Mutating a nanobody against a Wenyingzhuangia UspA domain protein

The target was a UspA domain-containing protein from Wenyingzhuangia, and the sequence used may be a single domain of it.

Target sequence: MNKILVPTDFSIESLSLLIGALENENNSVDIVLVYGMSLPTSITELLFFSKQKCLEELQNIEFLNALSDVKEVYKDKINSITSDFFHGFNKNAFQNYLQGHGINKAYIPDDGKSILSNKRKGFDLISFIKKSDTDICEIRYPNGENLKLVGFNMLIAN

The binder was a nanobody of 120 residues. Both chains are numbered sequentially here, without an antibody numbering scheme.

Starting nanobody: QVQLQESGGGLVQAGGSLRLSCAASGSIFSDNVMGWYRQAPGKQRELLASIIIDGRIFYADSVKDRFTISRDNAKNTVYLQINSLKPEDTAVYYCNSDPDYRSDSDDDYWGQGTQVTVSS

Modelled complex:
């Protein structure tokens, strides 16, 4: 089973890369949606850091509904989708992350555009992915009208 | 010649502690990410902790409650305090200096490693 990394900022717009990855895949895959996130510098805040609370804060109901629509449309290509963070600072940390999670392919936009549409504490994974040894698939952004996800397009248009 | 030199490994009983040290030449210590990794026989090298000069730290989940990374900028030295040691912590521990992800450099450096052996 292939496990693919799709970078995200957990915005609805970032799901366009997930859709492009799913269109490109021929078989069912495991997917990790990964957001680059710095950990707190305070020892107190670090001890109380909760991945689950961070996900709840970043993944609002509109994102979750859009993600649910994607899962329904592409259910025959999705073995699993999980959300995760990368907290490292350097290439070797990212290589270690990929190996530890068994990730063997990563997707990025073919035009080099940043995934980050939300400028909070996140950082862009595209440079990490490009410097990594993993297989990289560069995909063209799907057209502005994504008719396969009618509910998704209605949420964006409205 | 020697760019990173680990020390402080050895044989210790389960439940014990060790403090590992990594002395670096000044040019590879300053703005690089300093990190500790380990590799047990037959396993992949695993990142344990990283620290950068501004004090930001990363810990792997497997060790975050038992290991502490720190740095002494005057001595160009990074430390790893390893507590509550278990037999599964037996490995060669490596120090690493690696450019930040924003850097144009790809030059990374590794020490020779120091053996930690935890007896039951």
């Amino acid at each position: 089973m292939n496990k693919i990394l799709v970078p995200t900022d957990f915005s609805i717009e970032s799901l366009s890369l997930l859709i492009g990855a799913l269109e490109n895949e021929n078989n069912s895959v495991d997917i990790v949606l990964v957001y680059g996130m710095s950990l707190p510098t305070s020892i107190t805040e670090l001890l109380f850091f909760s991945k689950q609370k961070c996900l709840e804060e970043l993944q609002n109901i509109e994102f979750l509904n859009a993600l649910s629509d994607v899962k329904e449309v592409y259910k025959d290509k999705i073995n699993s989708i999980t959300s995760d963070f990368f907290h490292g600072f350097n290439k070797n940390a990212f290589q270690n992350y990929l190996q530890g999670h068994g990730i063997n392919k990563a997707y990025i936009p073919d035009d080099g555009k940043s995934i980050l549409s939300n400028k909070r504490k996140g950082f862009d994974l595209i440079s990490f992915i490009k410097k990594s040894d993993t297989d990289i698939c560069e995909i063209r952004y799907p057209n502005g009208e994504n008719l396969k996800l009618v509910g998704f397009n209605m949420l964006i248009a409205n | 010649q020697v760019q990173l030199q680990e020390s402080g490994g050895g044989l210790v009983q389960a439940g014990g502690s060790l403090r590992l040290s990594c002395a670096a030449s000044g040019s590879i210590f300053s703005d690089n990410v300093m990190g500790w990794y380990r590799q047990a026989p037959g396993k992949q090298r695993e990142l344990l902790a990283s620290i950068i000069i501004d004090g930001r730290i990363f810990y792997a989940d497997s060790v975050k409650d038992r290991f502490t990374i720190s740095r002494d900028n005057a001595k160009n030295t990074v430390y790893l305090q390893i507590n509550s040691l278990k037999p599964e912590d037996t490995a060669v521990y490596y120090c690493n200096s690696d450019p930040d992800y924003r850097s144009d450099s790809d030059d990374d450096y590794w020490g020779q490693g120091t053996q930690v052996t935890v007896s039951s």

The site centered on the target's H87 to N96, where a loop runs into a helix, with L46 and the helical F128 and K131 nearby. The nanobody approached it with all three CDR loops and part of its framework. Every structure and outcome here was computed, and none has experimental support. Each round made one mutation in the current lead, the best design up to that point.

Round 1. R102E, in CDR3, made no real difference to predicted binding. The arginine had no stable contact with the target, and the glutamate only grazed the target's K131. Reversing the charge probably mattered little because this side chain was hardly involved. The starting design remained the current lead.

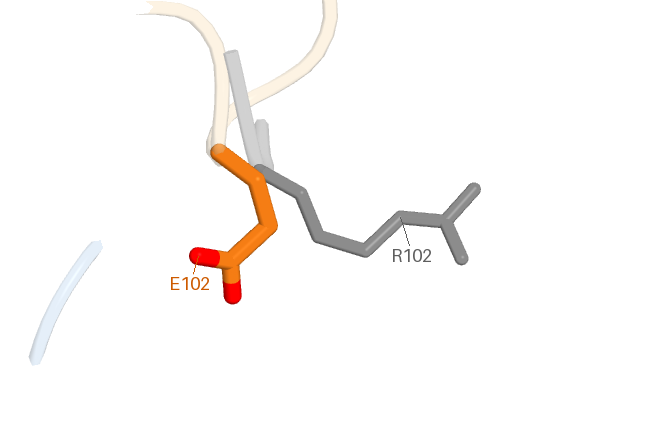
R102E, with the old side chain in gray and the new one in orange; target residues, blue in these close-ups, are too distant to appear here. These views use one predicted model apiece and draw its polar contacts as dashes; the text follows the consensus of the predictions, so the two can differ.

Round 2. Computationally, the binder carrying D98Y in CDR3 bound far less favorably than the current lead. The aspartate had packed against and hydrogen-bonded to the target's N90 and N92, also reaching the backbone of N92. With tyrosine, the model found no reliable binding pose. A large ring likely could not fit where a short polar group had sat, and the mutation was dropped.

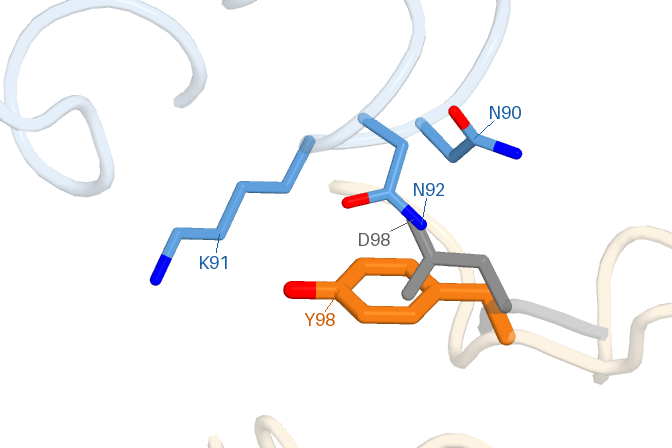
D98Y beside the target's N90, K91 and N92.

Round 3. The way I see it, D106A in CDR3 was a large loss for predicted binding. The aspartate had only brushed the target's K91 and K131, yet the alanine variant could not be placed with confidence. Such faint contacts do not explain the result, though attraction to those lysines or support for the loop's shape may have been lost. D106 stayed.

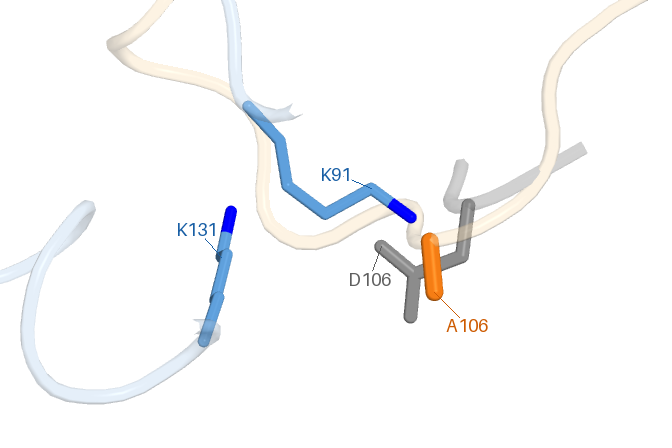
D106A with the target's K91 and K131.

Round 4. With Y101I in CDR3, the target was predicted to be held more firmly. The tyrosine had packed against the target's F128, while its backbone hydrogen-bonded to K131 and to the backbone of F89. Isoleucine kept all of this and added packing against N90, K91 and S127, and the binder's D98 gained a hydrogen bond to the target's K91 backbone. A compact, branched hydrophobe seemed to nestle in better than a flat ring. This variant became the current lead.

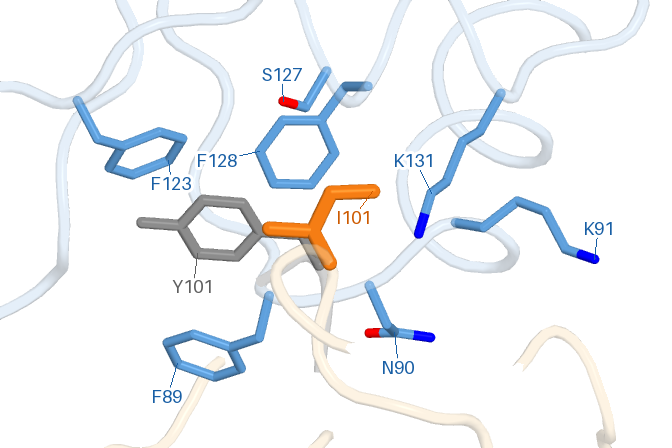
Y101I among the target's F89, N90, K91, F123, S127, F128 and K131.

Round 5. All told, the F58K variant, altered in CDR2, was expected to bind much more weakly. The phenylalanine had rested against the target's L39, H87 and F89, and lysine retained only H87 and F89. The binder's R56 picked up the target's T41, but D98 lost its bond to the target's K91 backbone. A flexible, charged chain was probably a poor substitute for a ring on this largely nonpolar patch, so F58 was kept.

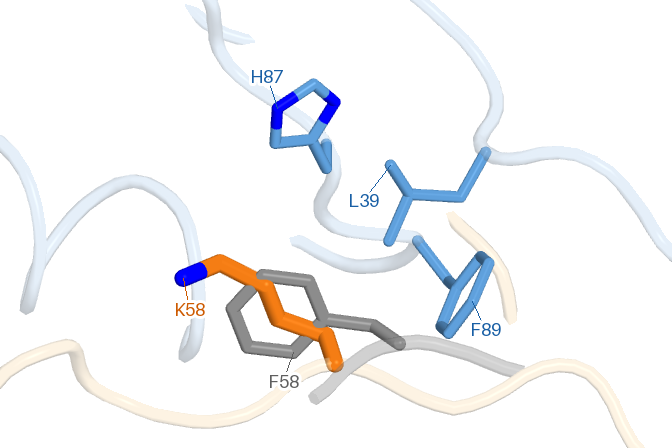
F58K with the target's L39, H87 and F89.

Round 6. The modelled consequence of D106E for complex formation was negligible. Aspartate had lightly touched the target's K91 and K131, and glutamate just reached K91. Set beside the alanine result, this suggested that a negative charge here mattered more than side-chain length. The current lead was unchanged.

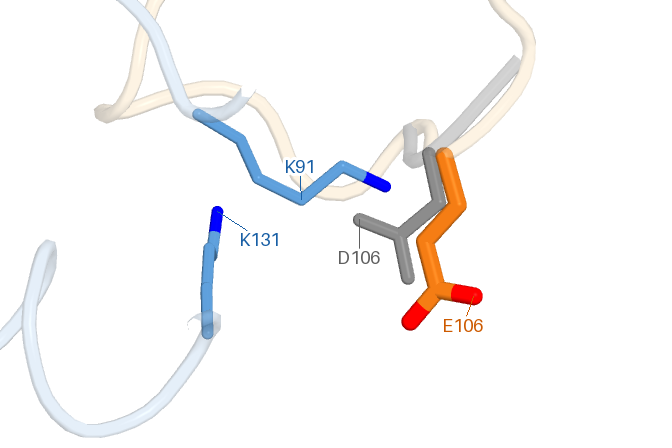
D106E near the target's K91 and K131.

Round 7. In the calculations, the binder carrying D98N bound comparably to the current lead. Asparagine still packed against the target's N90 and N92 and hydrogen-bonded to N90 and the N92 backbone. It lost the bonds to the N92 side chain and K91 backbone, but its own backbone now bonded to N90. The binder's N96 also gained a bond to the target's N92, and I101 packed against the target's K131. Small size and hydrogen bonding apparently counted for more than charge. D98 was retained.

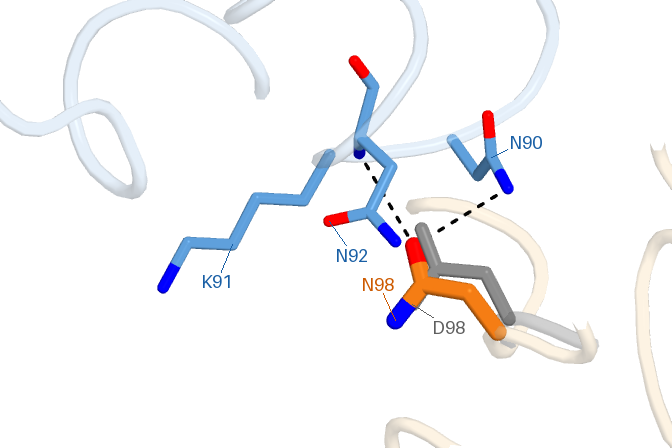
D98N alongside the target's N90, K91 and N92.

Round 8. I read S50V, in CDR2, as a heavy loss for predicted binding. The serine had sat against the target's F89, and with valine no convincing complex emerged. A greasier neighbor might seem ideal for a phenylalanine, but the branched side chain may have been too wide for the space. The mutation was discarded.

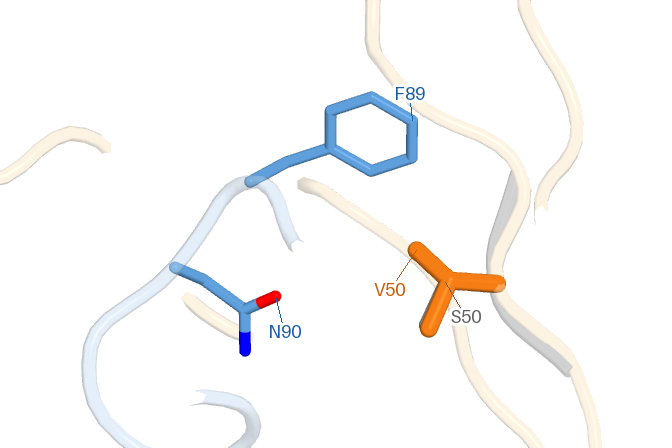
S50V, laid onto the earlier design's pose, with the target's F89 and N90.

Round 9. When I57Q was applied in CDR2, the modelled interaction weakened. Both side chains made only glancing contact with the target's L39 and F89. Next door, however, the binder's F58 lost its packing against those residues, and Y59 came away from the target's L46. The binder's D106 gained a backbone hydrogen bond to the target's K91. I57 may have helped hold its aromatic neighbors in place, and it stayed.

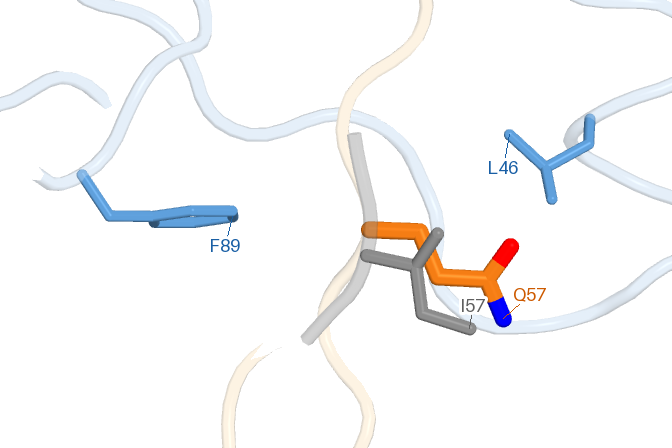
I57Q with the target's L46 and F89.

Round 10. Overall, the I101G variant was predicted to bind far more weakly. Isoleucine had packed against the target's N90, K91, S127 and F128, with backbone bonds to F89 and K131. Glycine gave no trustworthy pose. Removing the side chain presumably emptied that space and loosened the loop, so the current lead stood.

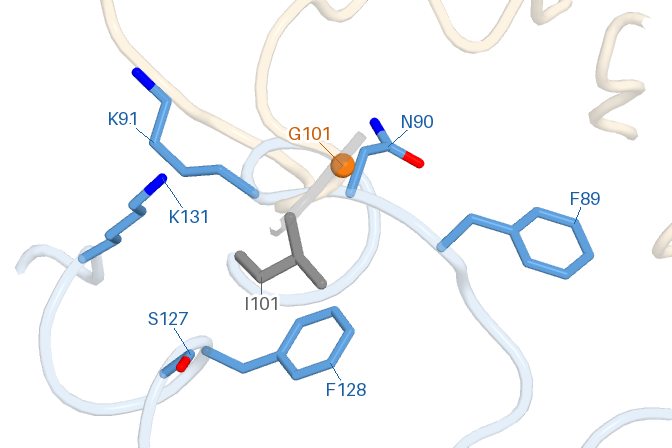
I101G, laid onto the earlier design's pose, amid the target's F89, N90, K91, S127, F128 and K131.

Round 11. For I101V, the computed effect on complex formation was a loss. Valine preserved the backbone bonds to the target's F89 and K131 and the packing against S127 and F128, but it no longer packed against N90 or K91. Being one carbon shorter, it seemed unable to span both sides of the space. Isoleucine was kept.

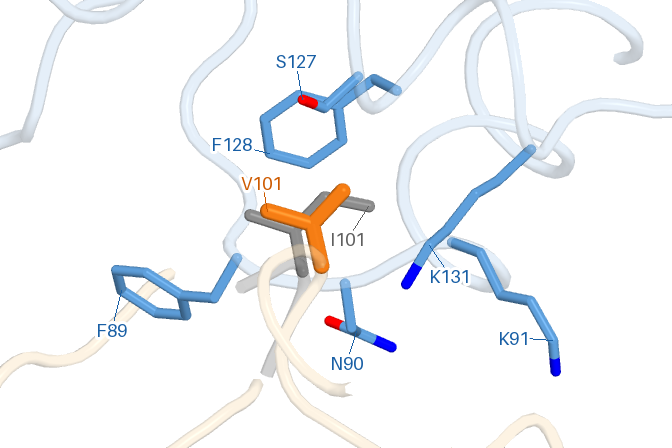
I101V among the target's F89, N90, K91, S127, F128 and K131.

Round 12. The binder carrying I52Y in CDR2 was computed to bind much less well than the current lead. Like isoleucine, tyrosine packed against the target's F89, and it added a hydrogen bond to that residue's backbone. The binder's R56 also reached the target's T41, and D106 formed a salt bridge with the target's K131. However, the binder's V33 and S50 lost their packing against F89, and Y37 parted from the target's N96. The bulky ring probably pushed F89 out of its seat, and the mutation was dropped.

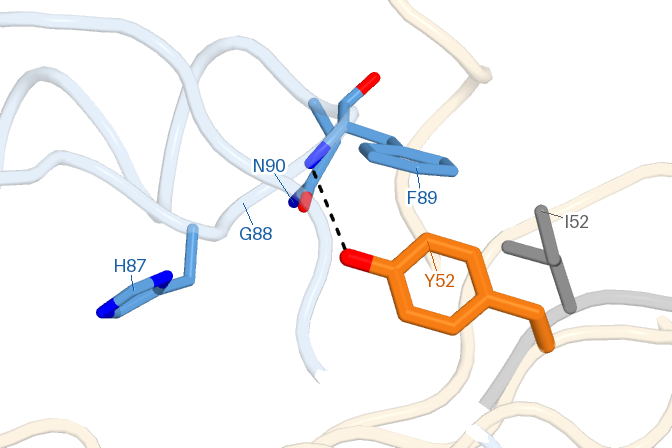
I52Y beside the target's H87, G88, F89 and N90.

Round 13. To my eye, I101T was a major setback for predicted binding. Where isoleucine had bridged the target's N90 and K91 on one side and S127 and F128 on the other, threonine yielded no dependable pose. It resembles valine in shape, so its hydroxyl was likely unwelcome in a spot suited to nonpolar packing. The current lead held.

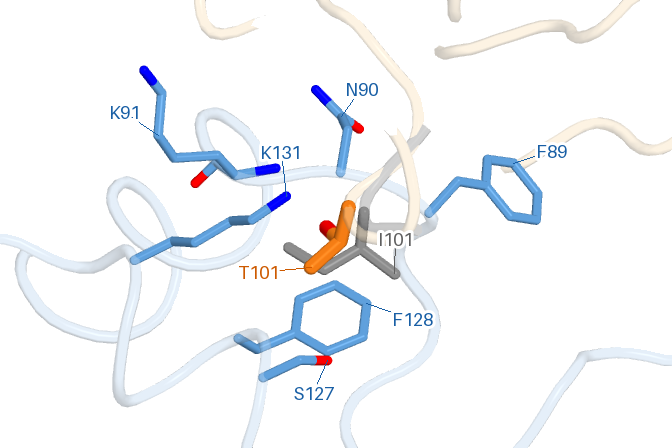
I101T with the target's F89, N90, K91, S127, F128 and K131.

Round 14. With P99M in CDR3, the hold on the target was expected to weaken. Proline had skimmed the target's N90 and K91, and methionine skimmed only N90. The binder's I101 gained packing against the target's K131, but F58 lost the target's L39, and D98 lost its bond to the target's K91 backbone. Proline's rigidity may have helped position the loop, and P99 remained.

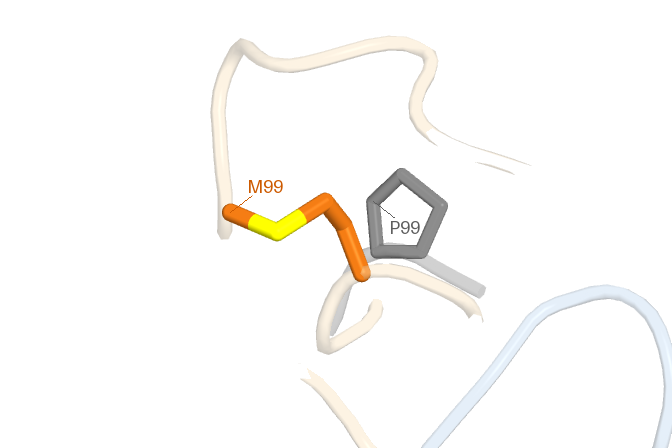
P99M, with no target residue close enough to be drawn.

Round 15. On balance, the S103W variant, altered in CDR3, was modelled as a far weaker binder. The serine's backbone had hydrogen-bonded to the target's K131, and with tryptophan the binder had no well-defined placement. The contact involved the backbone, but the large ring may have kept that backbone from getting close. The mutation was not carried forward.

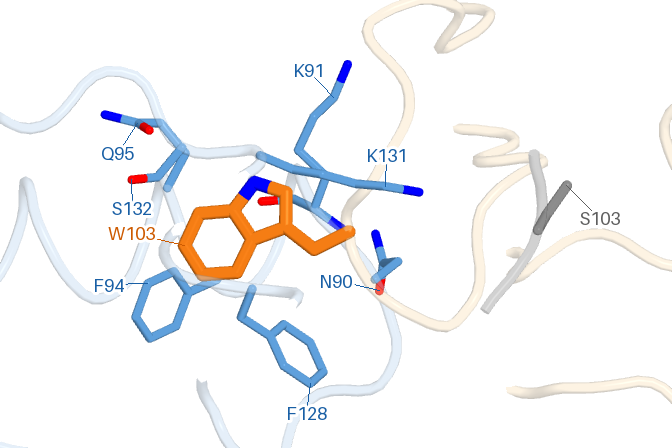
S103W, laid onto the earlier design's pose, near the target's N90, K91, F94, Q95, F128, K131 and S132.

Round 16. The predicted consequence of I52A for complex formation was a gain. Isoleucine had packed against the target's F89, whereas alanine scarcely touched it, and the binder's Q44 lost its packing against the target's Q99. These lost contacts do not explain the improvement. Together with the tyrosine result, though, it suggested that less bulk here let F89 settle more comfortably among its other partners. This variant became the current lead.

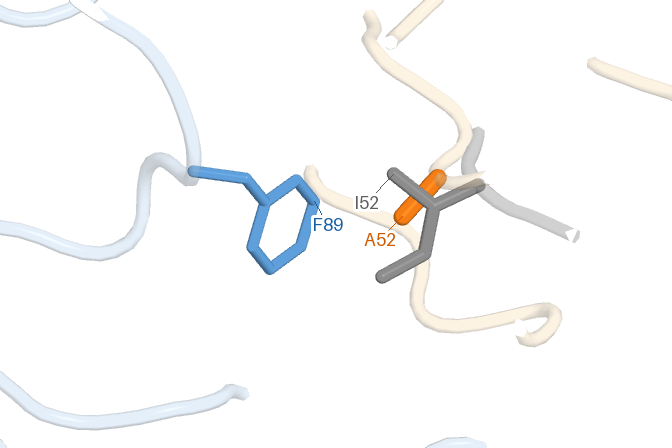
I52A next to the target's F89.

The best design overall carried Y101I and I52A. It had a confidently modelled interface and was predicted to bind far better than the starting nanobody.

Final nanobody: QVQLQESGGGLVQAGGSLRLSCAASGSIFSDNVMGWYRQAPGKQRELLASIAIDGRIFYADSVKDRFTISRDNAKNTVYLQINSLKPEDTAVYYCNSDPDIRSDSDDDYWGQGTQVTVSS

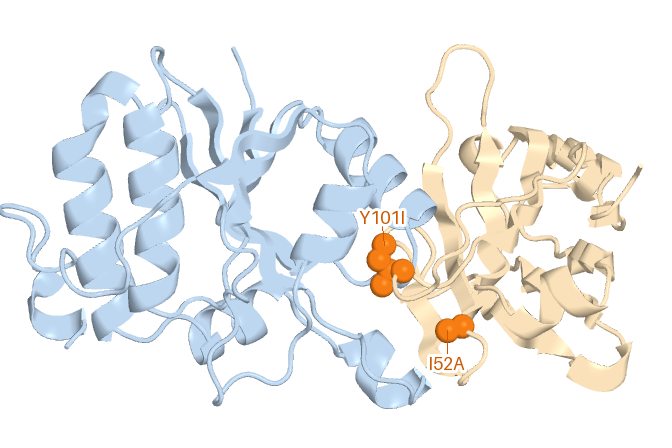
The whole final complex, with the target in pale blue, the binder in pale orange and the side chains that differ from the start as orange spheres.

So what did this target want? The predictions favored a close but uncrowded fit around its F89, supplied by the binder's V33, S50, R56 and F58. That meant an aromatic ring at 58, serine at 50 and a small residue at 52. The binder's Y59 met the target's L46, while framework residues Y37, R45 and L47 engaged its N96, although those positions were never varied.

In CDR3, the predictions favored a short hydrogen-bonding side chain at 98, either aspartate or asparagine, facing the target's N90 and N92. Position 101 did best with isoleucine, nonpolar and long enough to reach from the target's N90 and K91 to F128. Serine suited 103, and an acidic residue suited 106, where the final aspartate formed a salt bridge with the target's K91. Position 102 tolerated either charge.

The predictions argued against added bulk at 50, 52, 98 and 103, lysine at 58, smaller or polar replacements for I101, and alanine at 106. They also favored keeping I57 and P99, which hardly touched the target but may have positioned the residues that did.